Reading the interface of a helical minibinder

The starting design is a 78-residue minibinder that lays its third and fourth helices against the helices of its target, a COX assembly mitochondrial protein from Pentapetalae.

Target sequence: MDARGCERLHRALIECHRRVPSDLARASACRHLNSALAQCLVSEVCPDESEAVRSLCASGGTDLKRSQCRQAQLDLSVCLASHQRD

Starting design: MDIIDLLFKKADEVKDKKTSEKIKEKIRELAESEHNPEIFQEILVDIFTDLYEASGGKGLFELFKKAYLYYIAMLLAQ

The predicted pose of the binder on its target:
Amino acid sequence: MDARGCERLHRALIECHRRVPSDLARASACRHLNSALAQCLVSEVCPDESEAVRSLCASGGTDLKRSQCRQAQLDLSVCLASHQRD
Amino acid sequence: MDIIDLLFKKADEVKDKKTSEKIKEKIRELAESEHNPEIFQEILVDIFTDLYEASGGKGLFELFKKAYLYYIAMLLAQ
């Protein structure tokens, strides 16, 4: 996915926010654009960590799987934080 | 320079002083919401909606990415 794909999602989210008045309905109405943009940006910046979250958090079930999902999420958070420095 | 400082700097570039001051007020609210990611995200997108209307879009996506990734990192650390 290139930067133009993420930029299109960004603009769509801005437009969705502009069209829906600020209240609880806006969060729900724009939710899938918010989710798509989040996935696009994290995949661009931290692709390995993003893939681990996608893989380990895709299925519910075992205590081990949930623990691995939480660790993957923490690893992604650390990776994202390291890119904020610049 | 942290993300809040960058947002204030961008708001200063807005030519209409009334609009610039309204955006700065939202930036102050954003700074006060750092411990609540959902509120932070809503205010952040509102700020950029205003910035796009007031000044057009040059450089706004790169600044938005920095702020938005900060929000995602906060959400994941919760």
């Amino acid at each position: 996915m290139d930067a133009r794909g993420c930029e299109r999602l960004h603009r769509a989210l801005i437009e969705c926010h502009r069209r829906v008045p600020s209240d609880l309905a806006r969060a729900s109405a724009c939710r899938h654009l918010n989710s798509a943009l989040a996935q696009c940006l994290v995949s661009e910046v931290c692709p390995d960590e993003s893939e681990a979250v996608r893989s380990l958090c895709a299925s519910g079930g075992t205590d081990l799987k949930r623990s691995q999902c939480r660790q993957a999420q923490l690893d992604l958070s650390v990776c994202l934080a390291s890119h904020q420095r610049d | 320079m942290d993300i809040i400082d960058l947002l204030f700097k961008k708001a200063d570039e807005v030519k209409d002083k009334k609009t610039s001051e309204k955006i700065k007020e939202k930036i102050r609210e954003l700074a006060e919401s750092e411990h609540n990611p959902e509120i932070f995200q809503e205010i952040l997108v509102d700020i950029f909606t205003d910035l796009y209307e007031a000044s057009g879009g040059k450089g706004l996506f790169e600044l938005f990415k920095k702020a938005y990734l900060y929000y995602i990192a906060m959400l994941l650390a919760q």

Helix 3 meets the target from His10 to Asn34, mixing nonpolar contacts with hydrogen bonds and salt bridges. Helix 4 covers a greasier surface that includes target Leu37, Leu41 and Leu80. All structures and outcomes here are computed predictions, not measurements. Each variant makes substitutions in the binder and is compared with the baseline, the best design so far.

What happens on changing tyrosine 68 to phenylalanine and tyrosine 71 to leucine? Tyr68 hydrogen-bonds to target Asn34 and lies against Leu37, Ala38 and Leu41, while Tyr71 grazes Asn34. The variant ranks about level, and the baseline stays. Phe68 loses the hydrogen bonds but keeps the packing, suggesting that the ring matters more than its hydroxyl.

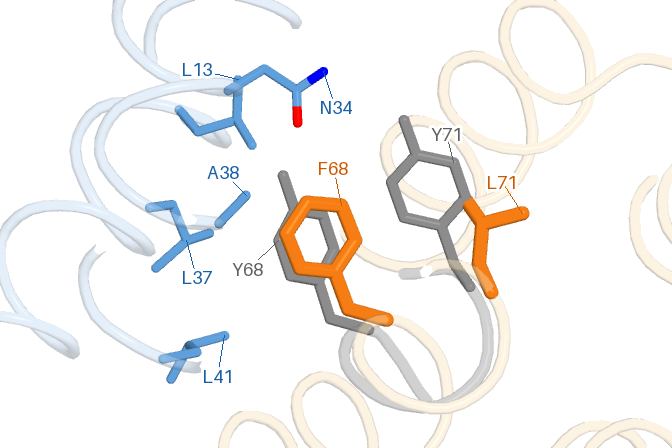
Tyrosine 68 to phenylalanine and tyrosine 71 to leucine near target Asn34, with old side chains gray, new ones orange and target residues blue. In every panel, a dashed line is a polar contact in that particular model; a bond that most other predictions lack is treated as absent in the text.

How about phenylalanine 48 to leucine with threonine 49 to isoleucine? Phe48 brushes target Ile14, and Thr49 rests against target Arg18. This ranks lower. Ile49 reaches target Ile14 and His17, but Leu48 makes no lasting contact and polar links along helix 3 disappear, perhaps because the helix sits differently.

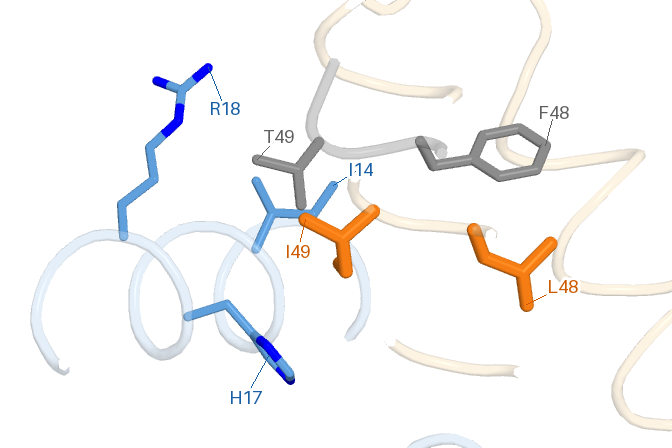
Threonine 49 to isoleucine and phenylalanine 48 to leucine, beside target Ile14, His17 and Arg18.

What does alanine 73 to isoleucine do? Ala73 touches target Leu80, and its backbone hydrogen-bonds to target Ser77. The variant ranks higher and becomes the baseline. Ile73 gives up that bond but spans target Leu80 and Ala81, probably burying more nonpolar surface. Binder Tyr71 also gains a hydrogen bond to target Asn34.

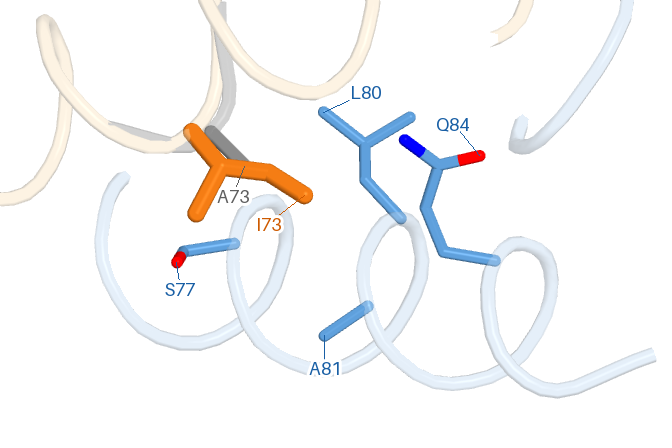
Alanine 73 to isoleucine, beside target Leu80 and Ala81.

What if we change phenylalanine 61 to leucine and tyrosine 68 to leucine? Phe61 covers target Cys6, Glu7 and His10, while Tyr68 bridges target Asn34 and Leu41. The pair is expected to hurt greatly. No reliable placement of the binder emerges, so contacts cannot explain the drop.

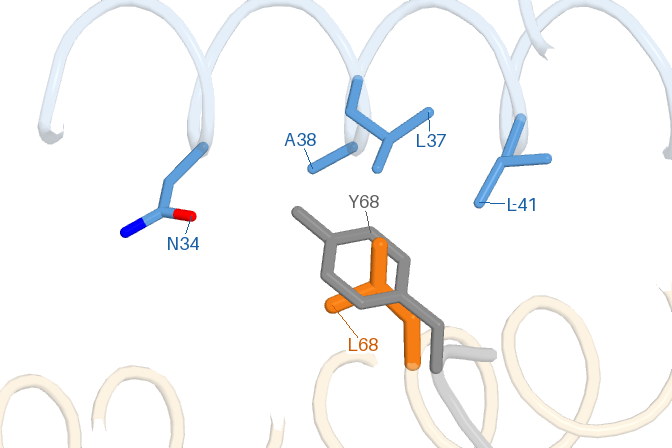
Tyrosine 68 to leucine, beside target Asn34, Leu37 and Leu41.

And tyrosine 52 to leucine with isoleucine 73 to serine? Tyr52 hydrogen-bonds to target His10 and lies along Arg11 and Ile14; Ile73 covers target Leu80 and Ala81. This variant ranks lower. Leu52 only skims target Ile14, and Ser73 makes just a backbone hydrogen bond to target Ser77. Lost packing at either site could be responsible.

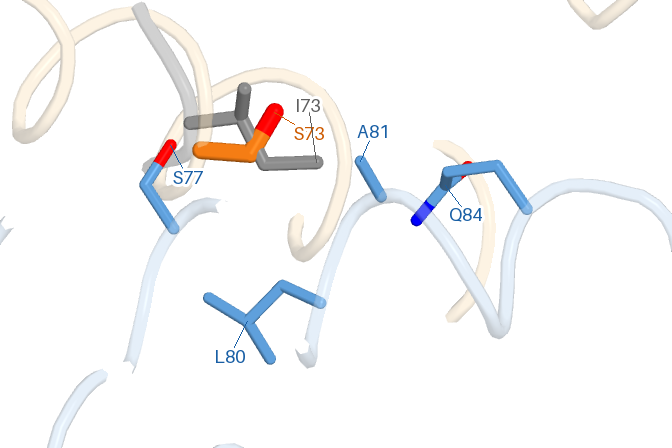
Isoleucine 73 to serine, near target Ser77 and Leu80.

What follows from glutamate 42 to serine? Glu42 forms a salt bridge with target Arg26. The substitution is expected to hurt. Short, neutral Ser42 merely brushes target His17, so the missing charge pair is the likely cause.

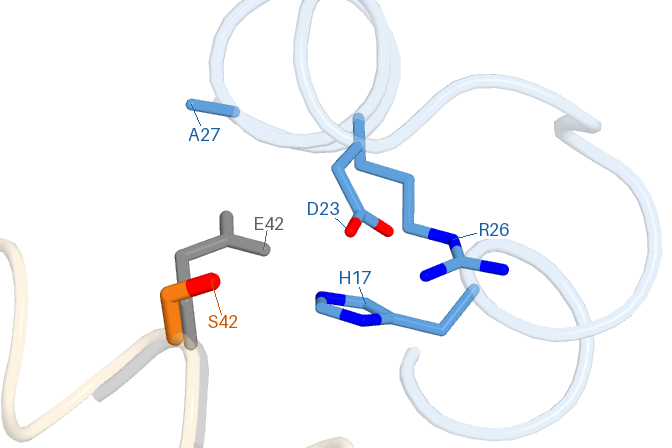
Glutamate 42 to serine, near target His17 and Arg26.

Where do tyrosine 70 to aspartate and isoleucine 73 to alanine leave us? Tyr70 grazes target Gln84, near where Ile73 meets target Leu80 and Ala81. The ranking is essentially unchanged, and the baseline keeps Ile73. Ala73 resumes its original contacts, and Asp70 still only grazes Gln84. New links, including a salt bridge from binder Glu38 to target Arg31, may offset the lost isoleucine.

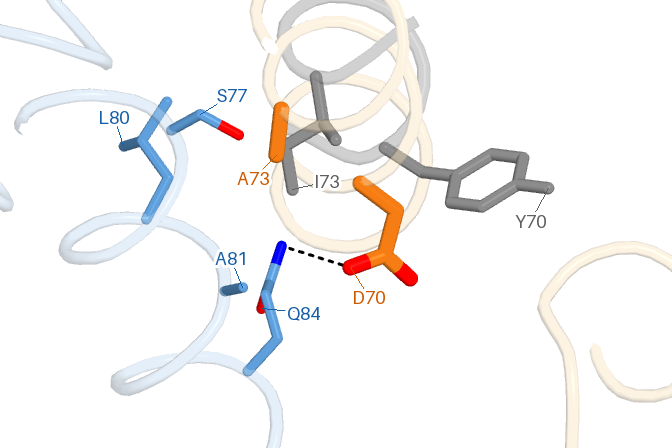
Isoleucine 73 to alanine and tyrosine 70 to aspartate, near target Leu80 and Gln84.

What would you expect of glutamine 41 to threonine with lysine 66 to serine? Gln41 nestles against target Asn34 and hydrogen-bonds to it; the Lys66 backbone bonds to target Gln84. The result ranks lower. Thr41 keeps its hydrogen bond without the packing, and Ser66 hardly reaches Gln84, so either shortening may be costly.

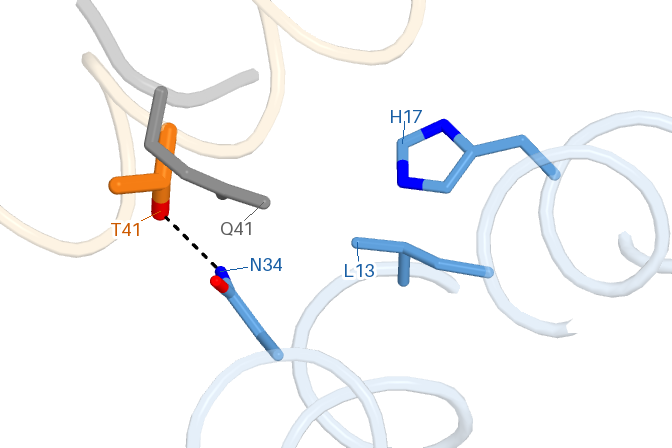
Glutamine 41 to threonine, beside target Asn34.

How do phenylalanine 64 to tryptophan and leucine 76 to tyrosine fare? Phe64 contacts target His10 and Leu37. Binder Leu76 meets target Gln73, Leu76 and Ser77, and its backbone bonds to target Arg70. The variant ranks far lower. Trp64 adds target Leu13, but Tyr76 loses Ser77 and Arg70, and helix 3 sheds contacts. The extra bulk may disturb the fit.

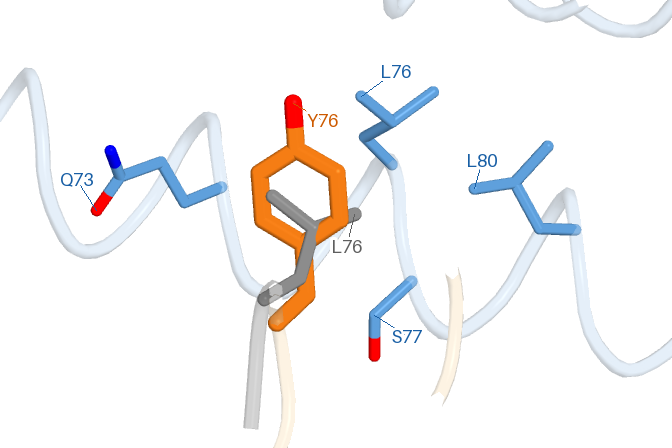
Leucine 76 to tyrosine, beside target Gln73, Leu76 and Ser77.

What about threonine 49 to valine with serine 55 to threonine? Thr49 leans on target Arg18, while Ser55, in a loop, has no stable target partner. This is expected to help, and both substitutions enter the baseline. Val49 touches target Ile14, His17 and Arg18, while Thr55 stays uninvolved. Trading a hydroxyl for a methyl at 49 plausibly suits this patch, although neither change is tested alone.

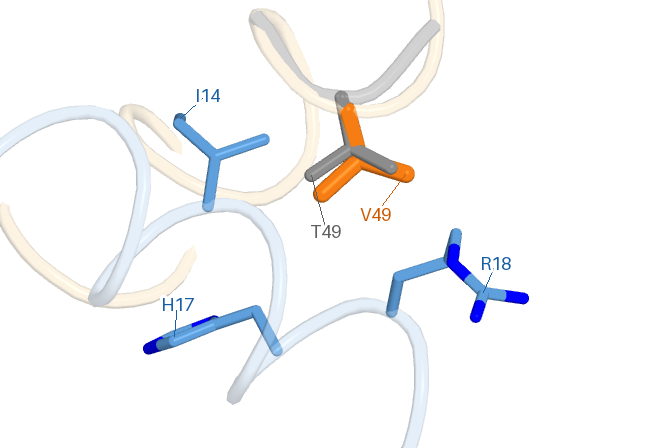
Threonine 49 to valine, beside target Ile14, His17 and Arg18.

What comes of glutamate 42 to lysine with isoleucine 73 to leucine? Glu42 pairs with target Arg26, and Ile73 sits over target Leu80 and Ala81. The combination ranks lower. Lys42 pairs with target Asp23 instead, and Leu73 adds target Ser77, but binder Ile72 loses Leu80. The new salt bridge may be a poor trade, or leucine may unsettle its neighbor.

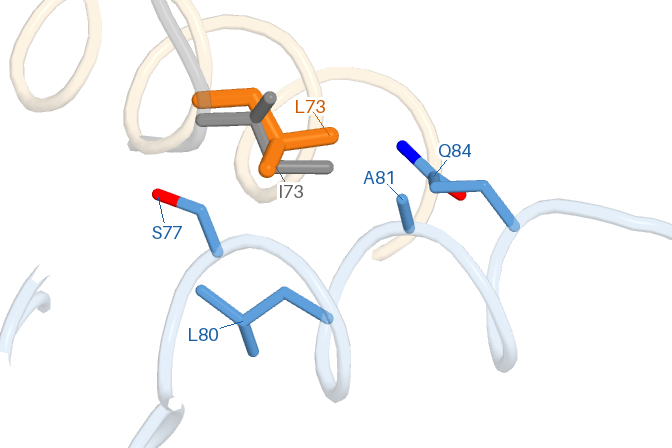
Isoleucine 73 to leucine, beside target Ser77, Leu80 and Ala81.

How would you rank isoleucine 72 to valine with leucine 76 to phenylalanine? Ile72 fits among target Ala38, Val42 and Leu80, and binder Leu76 spans target Arg70 to Ser77. The pair ranks much lower. Val72 scarcely reaches its partners, and Phe76 retains only target Leu76. One side chain may be too short and the other too broad.

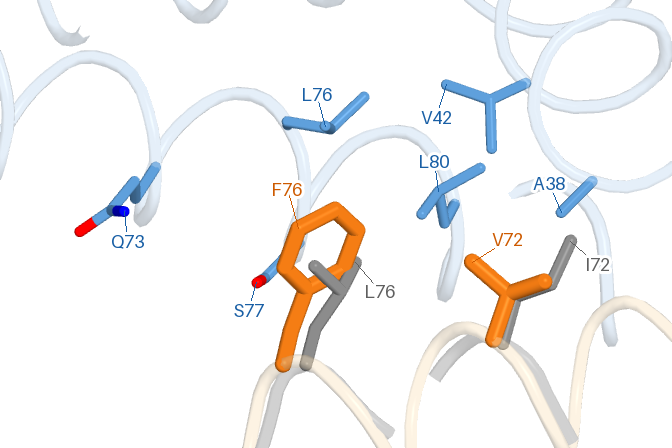
Leucine 76 to phenylalanine and isoleucine 72 to valine, near target Val42, Leu76 and Leu80.

What if isoleucine 72 to valine comes with tyrosine 71 to arginine? Ile72 fills that same nonpolar site, and Tyr71 hydrogen-bonds to target Asn34. This is expected to hurt. Arg71 finds no lasting partner, and Val72 only skims target Val42 and Leu80. Again valine looks too small, though the lost hydrogen bond may contribute.

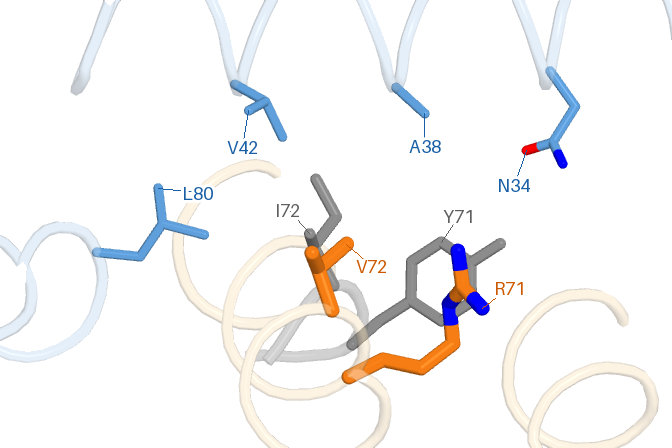
Isoleucine 72 to valine and tyrosine 71 to arginine, near target Asn34, Val42 and Leu80.

How does the design take phenylalanine 64 to tyrosine with tyrosine 68 to tryptophan? Both original rings touch target Leu37, and Tyr68 bonds to target Asn34. It ranks lower. Tyr64 keeps the old contacts, but Trp68 loses Asn34 and Leu37, suggesting that the larger ring fits awkwardly.

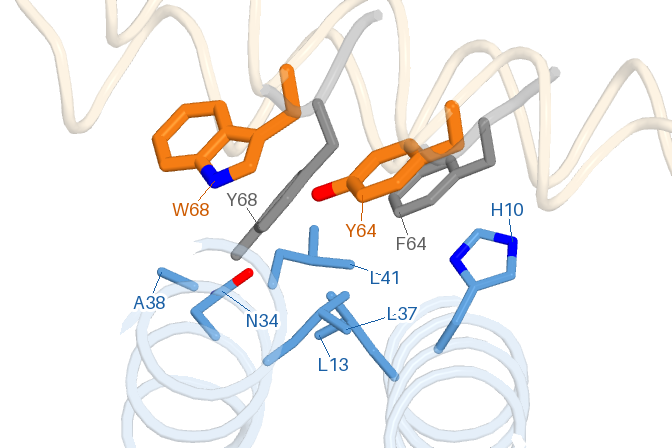
Tyrosine 68 to tryptophan and phenylalanine 64 to tyrosine, near target His10, Asn34 and Leu37.

And phenylalanine 61 to leucine with phenylalanine 64 to tyrosine? Both phenylalanines contact target His10, and Phe61 also reaches target Cys6 and Glu7. These substitutions are expected to hurt badly. Leu61 loses Cys6, Tyr64 adds target Leu41, and binder Tyr68 loses its hold on target Asn34 and Leu37. The missing ring or the added hydroxyl may disrupt the aromatic row.

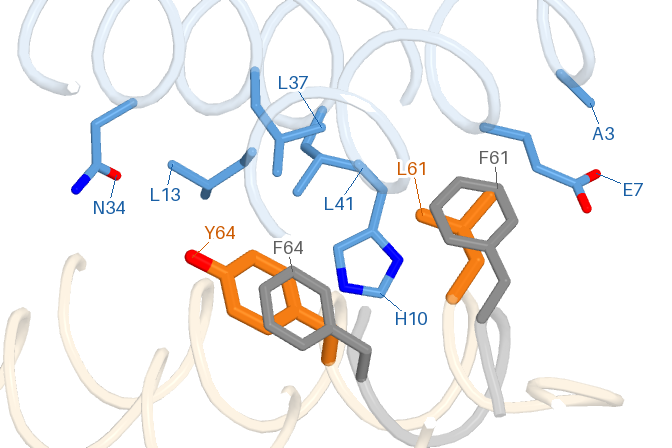
Phenylalanine 61 to leucine and phenylalanine 64 to tyrosine, near target Glu7, His10 and Leu37.

What do phenylalanine 40 to tyrosine and tyrosine 70 to isoleucine bring? Phe40 has no persistent target contact, and Tyr70 just brushes target Gln84. The variant ranks higher, and both substitutions are kept. Tyr40 stays off the interface, while Ile70 settles against Gln84. Binder Lys65 gains a salt bridge to target Glu44, Lys66 switches its hydrogen bonding to the backbone of target Asp86, and Leu69 meets target His83. Helix 4 may seat better, though the credit cannot be divided.

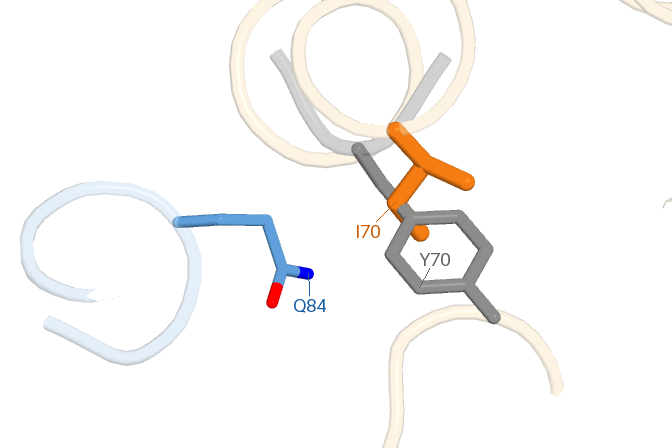
Tyrosine 70 to isoleucine, beside target Gln84.

That variant is the best overall and ranks far higher than the start, carrying Tyr40, Val49, Thr55, Ile70 and Ile73.

Final design: MDIIDLLFKKADEVKDKKTSEKIKEKIRELAESEHNPEIYQEILVDIFVDLYEATGGKGLFELFKKAYLIYIIMLLAQ

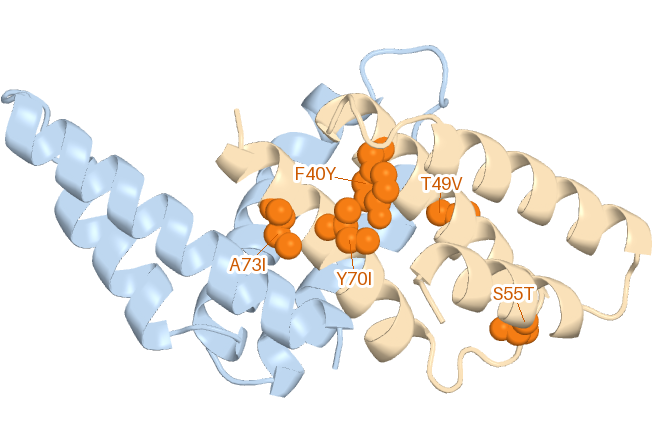
The final complex, with the target pale blue, the binder pale orange and side chains that differ from the start as orange spheres.

So what does this target want from a binder? On helix 3, the predictions favor an acidic residue at 42 facing target Arg26, a compact nonpolar valine at 49 beside target Ile14 and His17, and retention of binder Gln41 and Tyr52. On helix 4, they favor an aromatic row of Phe61, Phe64 and tyrosine or phenylalanine at 68, followed by aliphatic Ile70, Ile72, Ile73 and Leu76 on the target surface around Val42, Leu80 and Gln84. They disfavor removing the negative charge at 42 and, with the caution that this evidence comes from paired substitutions, replacing the interface rings with leucine, enlarging 64 or 68, shortening 72, or putting a ring at 76.